Scientist: A helix-borne glutamate, within reach of the binder's CDR1 and CDR2, marks this site on a VapC family toxin from Alphaproteobacteria.

The target is: MKFVLADTSVWIDHFRASSPEFDAELRRKNVLMHEFVKGELSLGNLARRRLALAMLDRLDGISTARNSEVLELVEENKLFGRGIGWVDVHLLASLRLRADVRLWTRDKRLYRAAEDLGFGVSGLH

The starting nanobody, numbered sequentially, is: EVQLVESGGGLVQAGGSLRLSCVASGITVSTSYVAWYRQPPGNERDWVATINRSYPYYADSVKGRFTVSRDNAKNTLYLQMNSLEPEDTATYYCWDVNNRIWGQGTLVTVSS

Modelled complex:
């Protein structure tokens, strides 16, 4: 899979201490930004805030699924009660729209949910 | 067996229009997630558009120029391509999200 969609936890880790693996994907322009992940990051204490937000704005975006489609995904695949949040299921819904994006997450529950749905995943060791 | 067969490709001048068809069997297009991809010569496949039961989604590079639609009676997905540019030259593929099945592709060549 060519592209990567990182959840908020991965971005927070990157801002704290970037990894060679994630930096390589950024340099290749393979990292897509979901507007809800950008929104969650904007609520945090970002070092050099204006610069960080400007960098996020330059990333290519991934489509945001409509809320009704996200709710259908949750019901059809029993994603409720698994300890994953609304932004998390929005990421899964965006992944369903195309075949060329894998999820990058450090959250074991989100990782497992994406894996169960047959999406490409990375970010756990 | 799920099959997807694309057609409607050809040679068109820049600024022109073309409609591609994807005829499906083994799935019901109206209740499936079906997508269009394209592969420019010497490049990887790029996502173009996806339609689910209710809503289409488009890559930024084609928004406003391309439209996905379907004919449920014919179990067929369409890609209407307007204002074509030479950069739209590619083999266009239909893809079924759930079964992960590709069609054979149809070649579109846009001349300047």
């Amino acid at each position: 899979m060519k592209f990567v969609l990182a959840d908020t936890s991965v971005w927070i880790d990157h801002f704290r201490a970037s990894s060679p693996e994630f930096d390589a994907e950024l340099r290749r322009k393979n990292v897509l930004m979901h507007e809800f992940v950008k929104g969650e990051l904007s609520l945090g204490n970002l070092a050099r805030r204006r610069l960080a937000l400007a960098m996020l704005d330059r990333l290519d975006g991934i489509s945001t699924a409509r809320n009704s489609e996200v709710l259908e995904l949750v019901e059809e695949n029993k994603l409720f009660g698994r300890g994953i949040g609304w932004v998390d299921v929005h990421l899964l819904a965006s992944l369903r729209l195309r075949a060329d994006v894998r999820l990058w997450t450090r959250d074991k529950r989100l990782y497992r949910a994406a894996e169960d749905l047959g999406f490409g995943v990375s970010g756990l060791h | 067996e799920v099959q997807l067969v694309e057609s409607g490709g050809g040679l068109v001048q820049a600024g022109g229009s073309l409609r591609l068809s994807c005829v499906a069997s083994g799935i019901t297009v109206s209740t499936s997630y079906v997508a269009w991809y394209r592969q420019p010569p010497g490049n990887e496949r790029d996502w173009v558009a996806t339609i689910n039961r209710s809503y289409p989604y488009y890559a930024d590079s084609v928004k406003g120029r391309f439209t996905v639609s379907r004919d449920n009676a014919k179990n067929t997905l369409y890609l209407q391509m307007n204002s074509l540019e030479p950069e739209d030259t590619a083999t266009y593929y239909c893809w079924d999200v759930n079964n992960r099945i590709w069609g054979q592709g149809t070649l579109v060549t846009v001349s300047s």

Colleague: That is the target's Glu69, and the site also includes its Arg96, Leu97 and neighbouring loops. All structures and binding effects here are predictions from evaluating modelled interfaces, not measurements. Each mutant is compared with the template, the best binder so far.

Scientist: What do p.Tyr55Arg and p.Arg100Gly do?

Colleague: The modelled interface deteriorates. In CDR2, Arg55 puts positive charge beside target Arg66, where tyrosine simply packed. In CDR3, Gly100 loses the hydrogen bond to target Gly118's backbone. Either could be responsible.

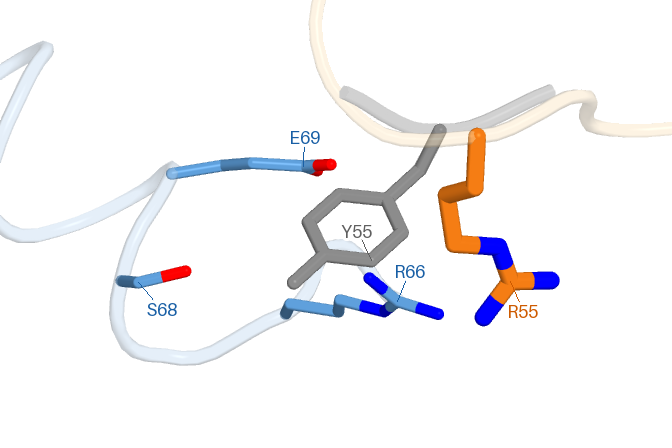
The p.Tyr55Arg edit near Arg66, Ser68 and Glu69, with the old side chain gray, the new orange and target residues blue. These views use one predicted model apiece and draw its polar contacts as dashes; the text follows the consensus of the predictions, so the two can differ.

Scientist: And p.Arg53Leu with p.Tyr57Gly, in CDR2?

Colleague: Computed binding is about unchanged, so the template stays. The salt bridge to target Glu72 goes, as do Tyr57's extensive contacts. However, the pose shifts and Leu53 settles against target Ser63 and Leu97, perhaps compensating.

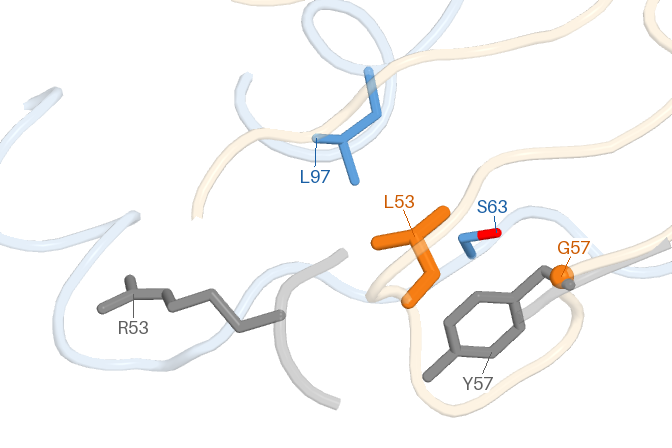
The p.Tyr57Gly and p.Arg53Leu edits by target Ser63 and Leu97, with the old binder overlaid on the new pose.

Scientist: What about p.Tyr33Lys, p.Thr50His and p.Tyr55Leu?

Colleague: That mutant scores far below the template. Tyr33 in CDR1 hydrogen-bonded to target Glu69 and Arg96, Thr50 in CDR2 to target Leu97's backbone, and Tyr55 lay against target Arg66. The mutant cannot be placed reliably, so its contacts offer no explanation.

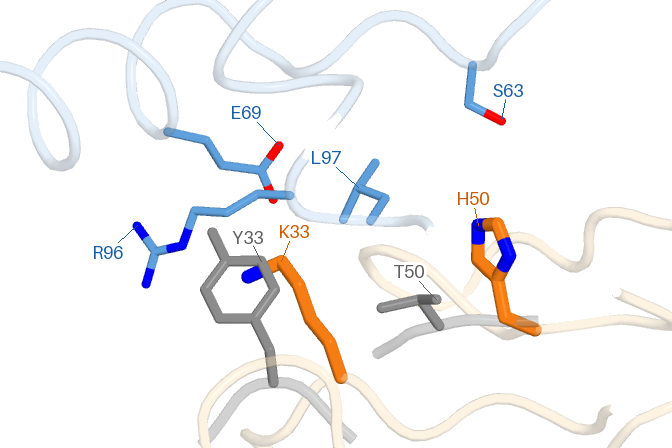
The p.Tyr33Lys and p.Thr50His edits with target Ser63, Glu69, Arg96 and Leu97.

Scientist: Take p.Trp95Tyr alone, in CDR3.

Colleague: It is predicted to improve binding and becomes the template. Tyrosine rests on target Ala99 as tryptophan did, while framework Trp47 gains a hydrogen bond to target Leu97's backbone. The smaller ring may let the binder seat differently.

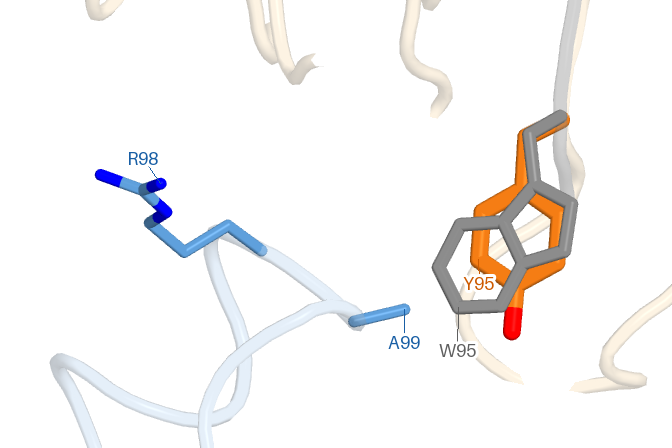
The p.Trp95Tyr edit beside target Arg98 and Ala99.

Scientist: How do p.Tyr33Phe and p.Tyr95His fare?

Colleague: Computed binding goes down. Phe33 keeps the packing against target Arg96 and Leu97 but has no hydroxyl to bond with that arginine. His95 only grazes target Ala99. Both losses plausibly matter.

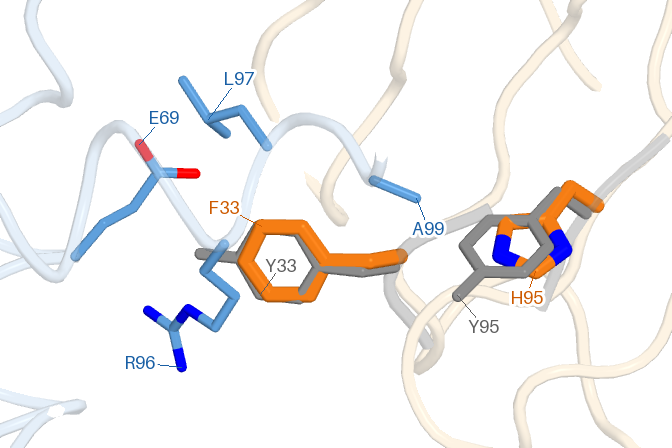
The p.Tyr33Phe and p.Tyr95His edits with target Glu69, Arg96, Leu97 and Ala99.

Scientist: And p.Tyr55Pro with p.Arg100Lys?

Colleague: The mutant scores level with the template and is not kept. Pro55 still lies against target Arg66 and adds a backbone hydrogen bond. Lys100 hardly reaches target Leu117 and Gly118, whose backbone the arginine bonded. Gain and loss may cancel.

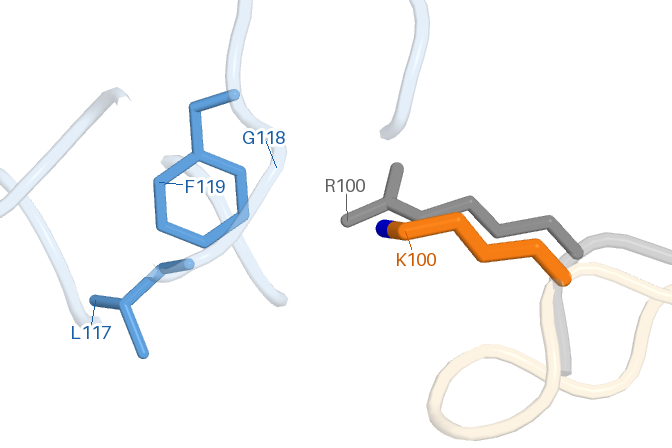
The p.Arg100Lys edit beside target Leu117, Gly118 and Phe119.

Scientist: Suppose p.Tyr55Phe, p.Tyr57Leu and p.Arg100Lys come together.

Colleague: The modelled interface deteriorates sharply. Phe55 preserves the packing and Lys100 bonds to target Gly118, but Leu57 loses tyrosine's hydrogen bonds to target Glu69 and the Arg66 backbone. Position 57 is the likeliest cause, though it isn't isolated.

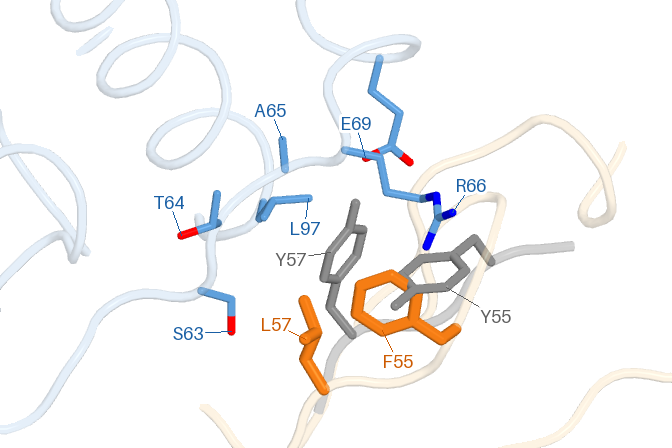
The p.Tyr57Leu and p.Tyr55Phe edits by target Ser63 to Arg66, Glu69 and Leu97.

Scientist: What of p.Tyr33Glu with p.Tyr58His?

Colleague: That mutant is much less likely to bind, by the model. Glu33 forms a salt bridge with target Arg96 but stops packing against target Leu97, while position 58 in CDR2 loses only a faint contact. A charge pair seems a poor substitute for the ring.

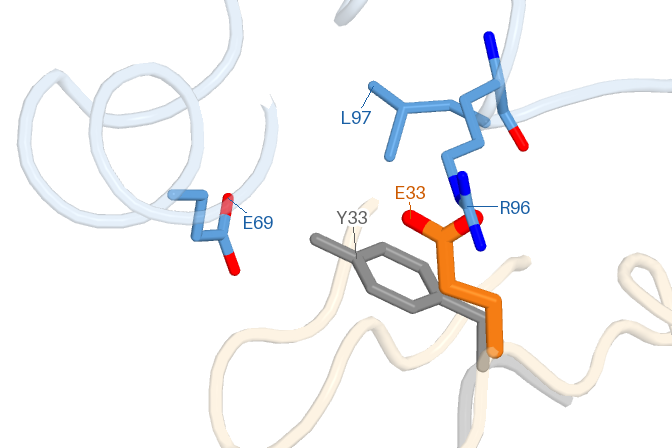
The p.Tyr33Glu edit among target Glu69, Arg96 and Leu97.

Scientist: Consider p.Asn52Ser, p.Arg53Leu and p.Tyr57Val, all in CDR2.

Colleague: Computed binding goes down steeply. Ser52 retains the hydrogen bond to target Glu69, but Leu53 forfeits the salt bridge to target Glu72, and Val57 reaches only target Ser63. This time Leu53 finds no replacement packing, which may explain the cost.

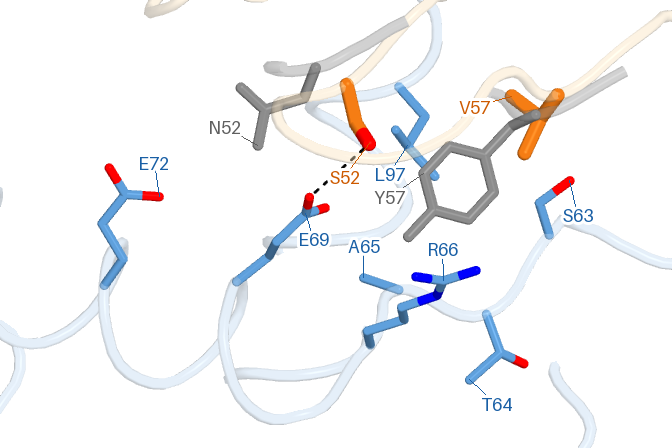
The p.Tyr57Val and p.Asn52Ser edits near target Ser63 to Arg66, Glu69, Glu72 and Leu97.

Scientist: And p.Asn52Asp, p.Arg53Ser and p.Tyr58Ile?

Colleague: They are predicted to impair binding severely. Asp52 brings negative charge to target Glu69, where asparagine donated a hydrogen bond, and neither Ser53 nor Ile58 holds a contact. Adding an acid and removing a base probably both clash with this acidic helix face.

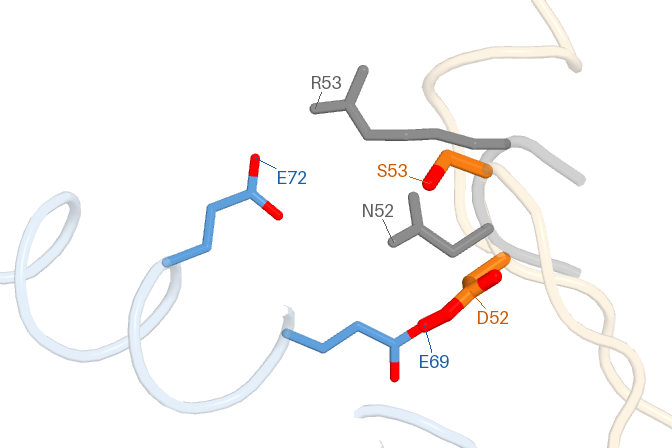
The p.Asn52Asp and p.Arg53Ser edits facing target Glu69 and Glu72.

Scientist: What does p.Tyr33Lys do by itself?

Colleague: It scores far below the template. Lysine still packs against target Arg96 and Leu97, but replaces the hydrogen bond to Arg96 with a neighbouring positive charge. Repulsion and the missing ring probably both contribute.

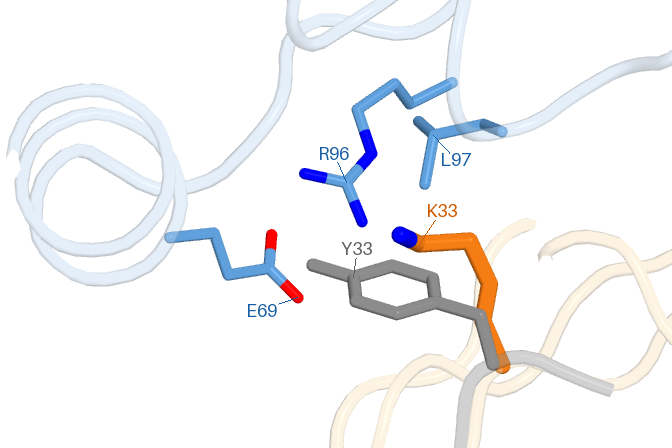
The p.Tyr33Lys edit with target Glu69, Arg96 and Leu97.

Scientist: How about p.Arg53Trp with p.Val97Asp?

Colleague: The modelled interface deteriorates greatly. Trp53 merely brushes target Glu72, with no salt bridge. In CDR3, Asp97 gives up valine's packing against target Arg96 without forming a charge pair, so neither edit replaces what it removes.

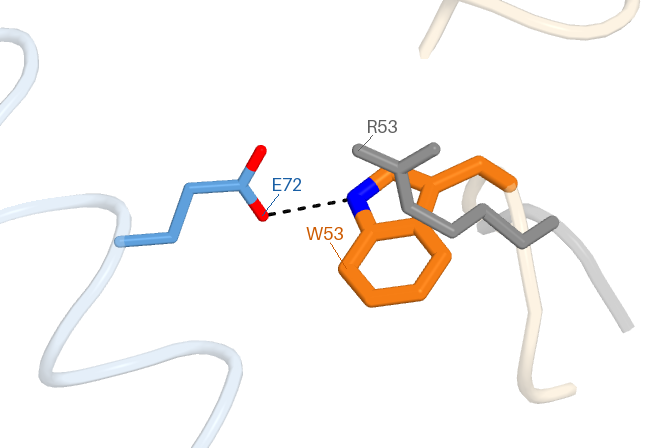
The p.Arg53Trp edit beside target Glu72.

Scientist: And p.Asn52Asp with p.Arg100Thr?

Colleague: Computed binding goes down a long way. Asp52 again crowds target Glu69 with like charge, and Thr100 appears too short to reach the backbone of target Leu117 and Gly118.

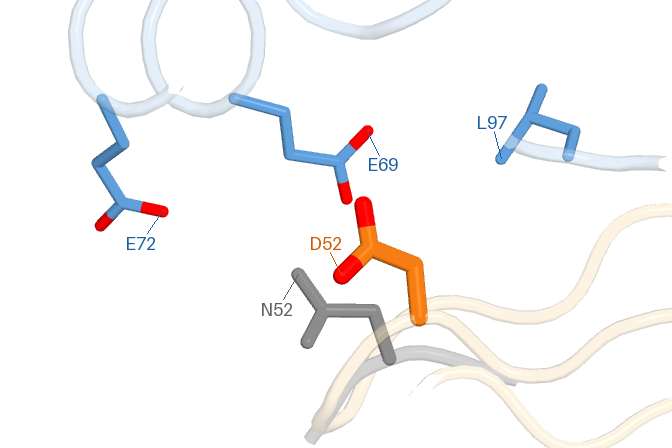
The p.Asn52Asp edit near target Glu69, Glu72 and Leu97.

Scientist: What happens with p.Pro56Phe and p.Val97Ser?

Colleague: The mutant scores above the template and replaces it. Position 56 in CDR2 has no stable target contact before or after, and Ser97 touches target Arg96 less than valine did. The benefit may be indirect: Tyr33 and Tyr55 now pack against target Glu69, and Tyr55 bonds to target Ser68.

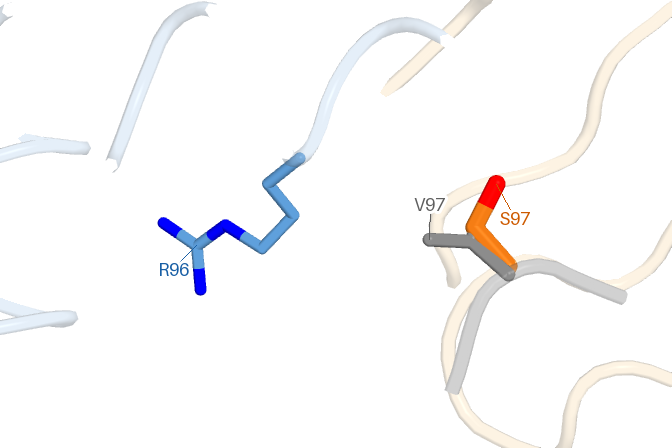
The p.Val97Ser edit beside target Arg96.

Scientist: Take p.Tyr33Trp, p.Ser97Gln and p.Arg100Ala.

Colleague: They are predicted to impair binding heavily. Gln97 gains hydrogen bonds to the backbone of target Arg96 and Leu97. But Trp33 packs without tyrosine's bonds to target Glu69 and Arg96, and Ala100 loses contact, apparently outweighing that gain.

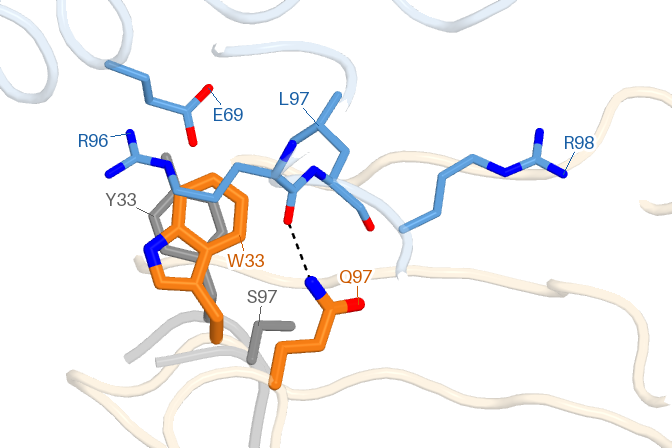
The p.Tyr33Trp and p.Ser97Gln edits with target Glu69, Arg96, Leu97 and Arg98.

Scientist: And p.Asn52Gly, p.Tyr55Ala and p.Tyr95Trp?

Colleague: The modelled interface improves, making this the template. Gly52 gives up its hydrogen bond to target Glu69, but Ala55 makes one through its backbone, so smaller residues may let CDR2 approach more closely. The restored Trp95 packs against target Arg98 as well as Ala99, and framework Tyr37 gains bonds to target Arg98 and Asp100. No edit can be credited alone.

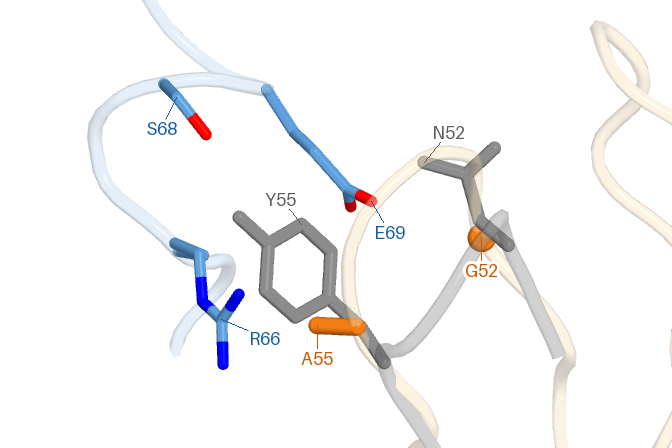
The p.Tyr55Ala and p.Asn52Gly edits near target Arg66, Ser68 and Glu69.

Scientist: What about p.Tyr33Trp with p.Thr50Tyr?

Colleague: By the model, that mutant is far less likely to bind. Trp33 loses tyrosine's hydrogen bonds and its packing against target Leu97. Tyr50 bonds to the backbone of target Arg96 instead of Leu97. The larger rings may crowd each other.

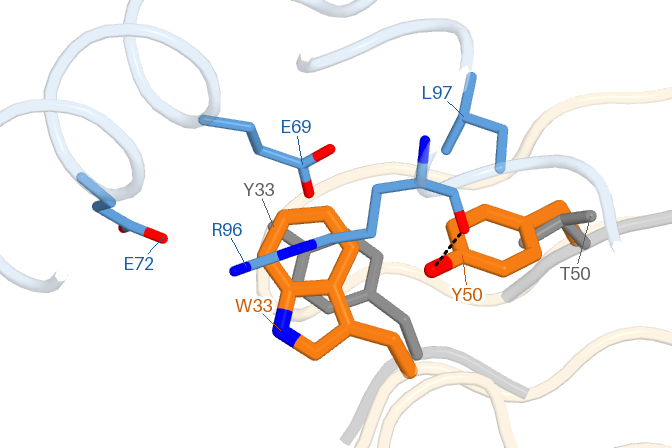
The p.Tyr33Trp and p.Thr50Tyr edits with target Glu69, Glu72, Arg96 and Leu97.

Scientist: And p.Tyr33Trp, p.Thr50Ile and p.Ser54Val?

Colleague: Computed binding goes down sharply. All three pack, but each edit removes a hydroxyl that bonded to the target: Tyr33's to Glu69 and Arg96, Thr50's to the Leu97 backbone, and that of CDR2's Ser54 to Ser68 and Glu69. Packing seemingly cannot replace those bonds.

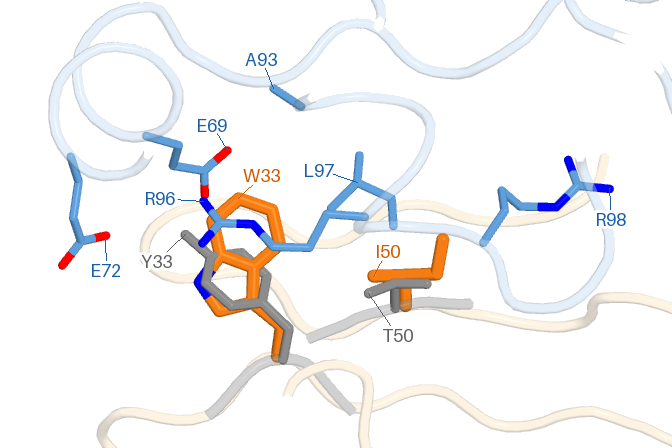
The p.Tyr33Trp and p.Thr50Ile edits near target Glu69, Glu72, Arg96, Leu97 and Arg98.

Scientist: Which design is best overall?

Colleague: The one carrying p.Asn52Gly, p.Tyr55Ala, p.Pro56Phe and p.Val97Ser, with Trp95 back in place. It scores far above the start, with a confidently predicted interface.

Its sequence is: EVQLVESGGGLVQAGGSLRLSCVASGITVSTSYVAWYRQPPGNERDWVATIGRSAFYYADSVKGRFTVSRDNAKNTLYLQMNSLEPEDTATYYCWDSNNRIWGQGTLVTVSS

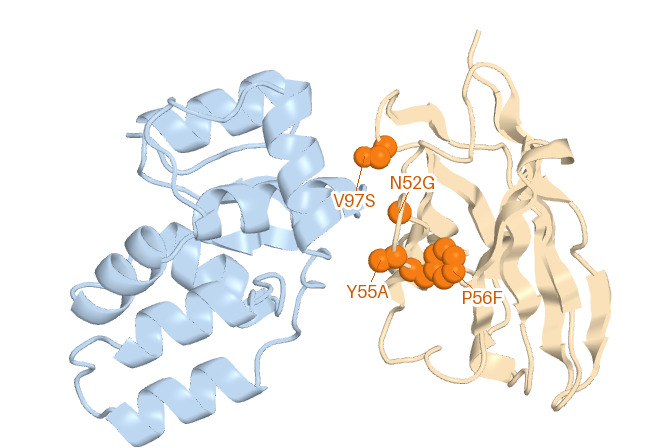
The final complex, with the target pale blue, the binder pale orange and side chains that differ from the start as orange spheres.

Scientist: So what does this target want from a binder?

Colleague: The predictions favor Tyr33, whose ring and hydroxyl link target Glu69, Arg96 and Leu97; every mutant replacing it scores lower. They favor hydroxyls at Thr50 and Ser54, small residues at 52 and 55, and Arg53 facing target Glu72 and Glu76. Tyr57 suits this pose, although a shifted pose manages without it.

The target's Arg98 to Asp100 loop takes aromatics: binder Tyr37, Trp47 and tryptophan or tyrosine at 95. Binder Ser97 fits beside target Arg96, and a long basic residue at binder position 100 reaches the backbone around target Gly118. The predictions argue against acids near target Glu69, bases beside target Arg66 or Arg96, and trading hydrogen-bonding hydroxyls for hydrophobic bulk.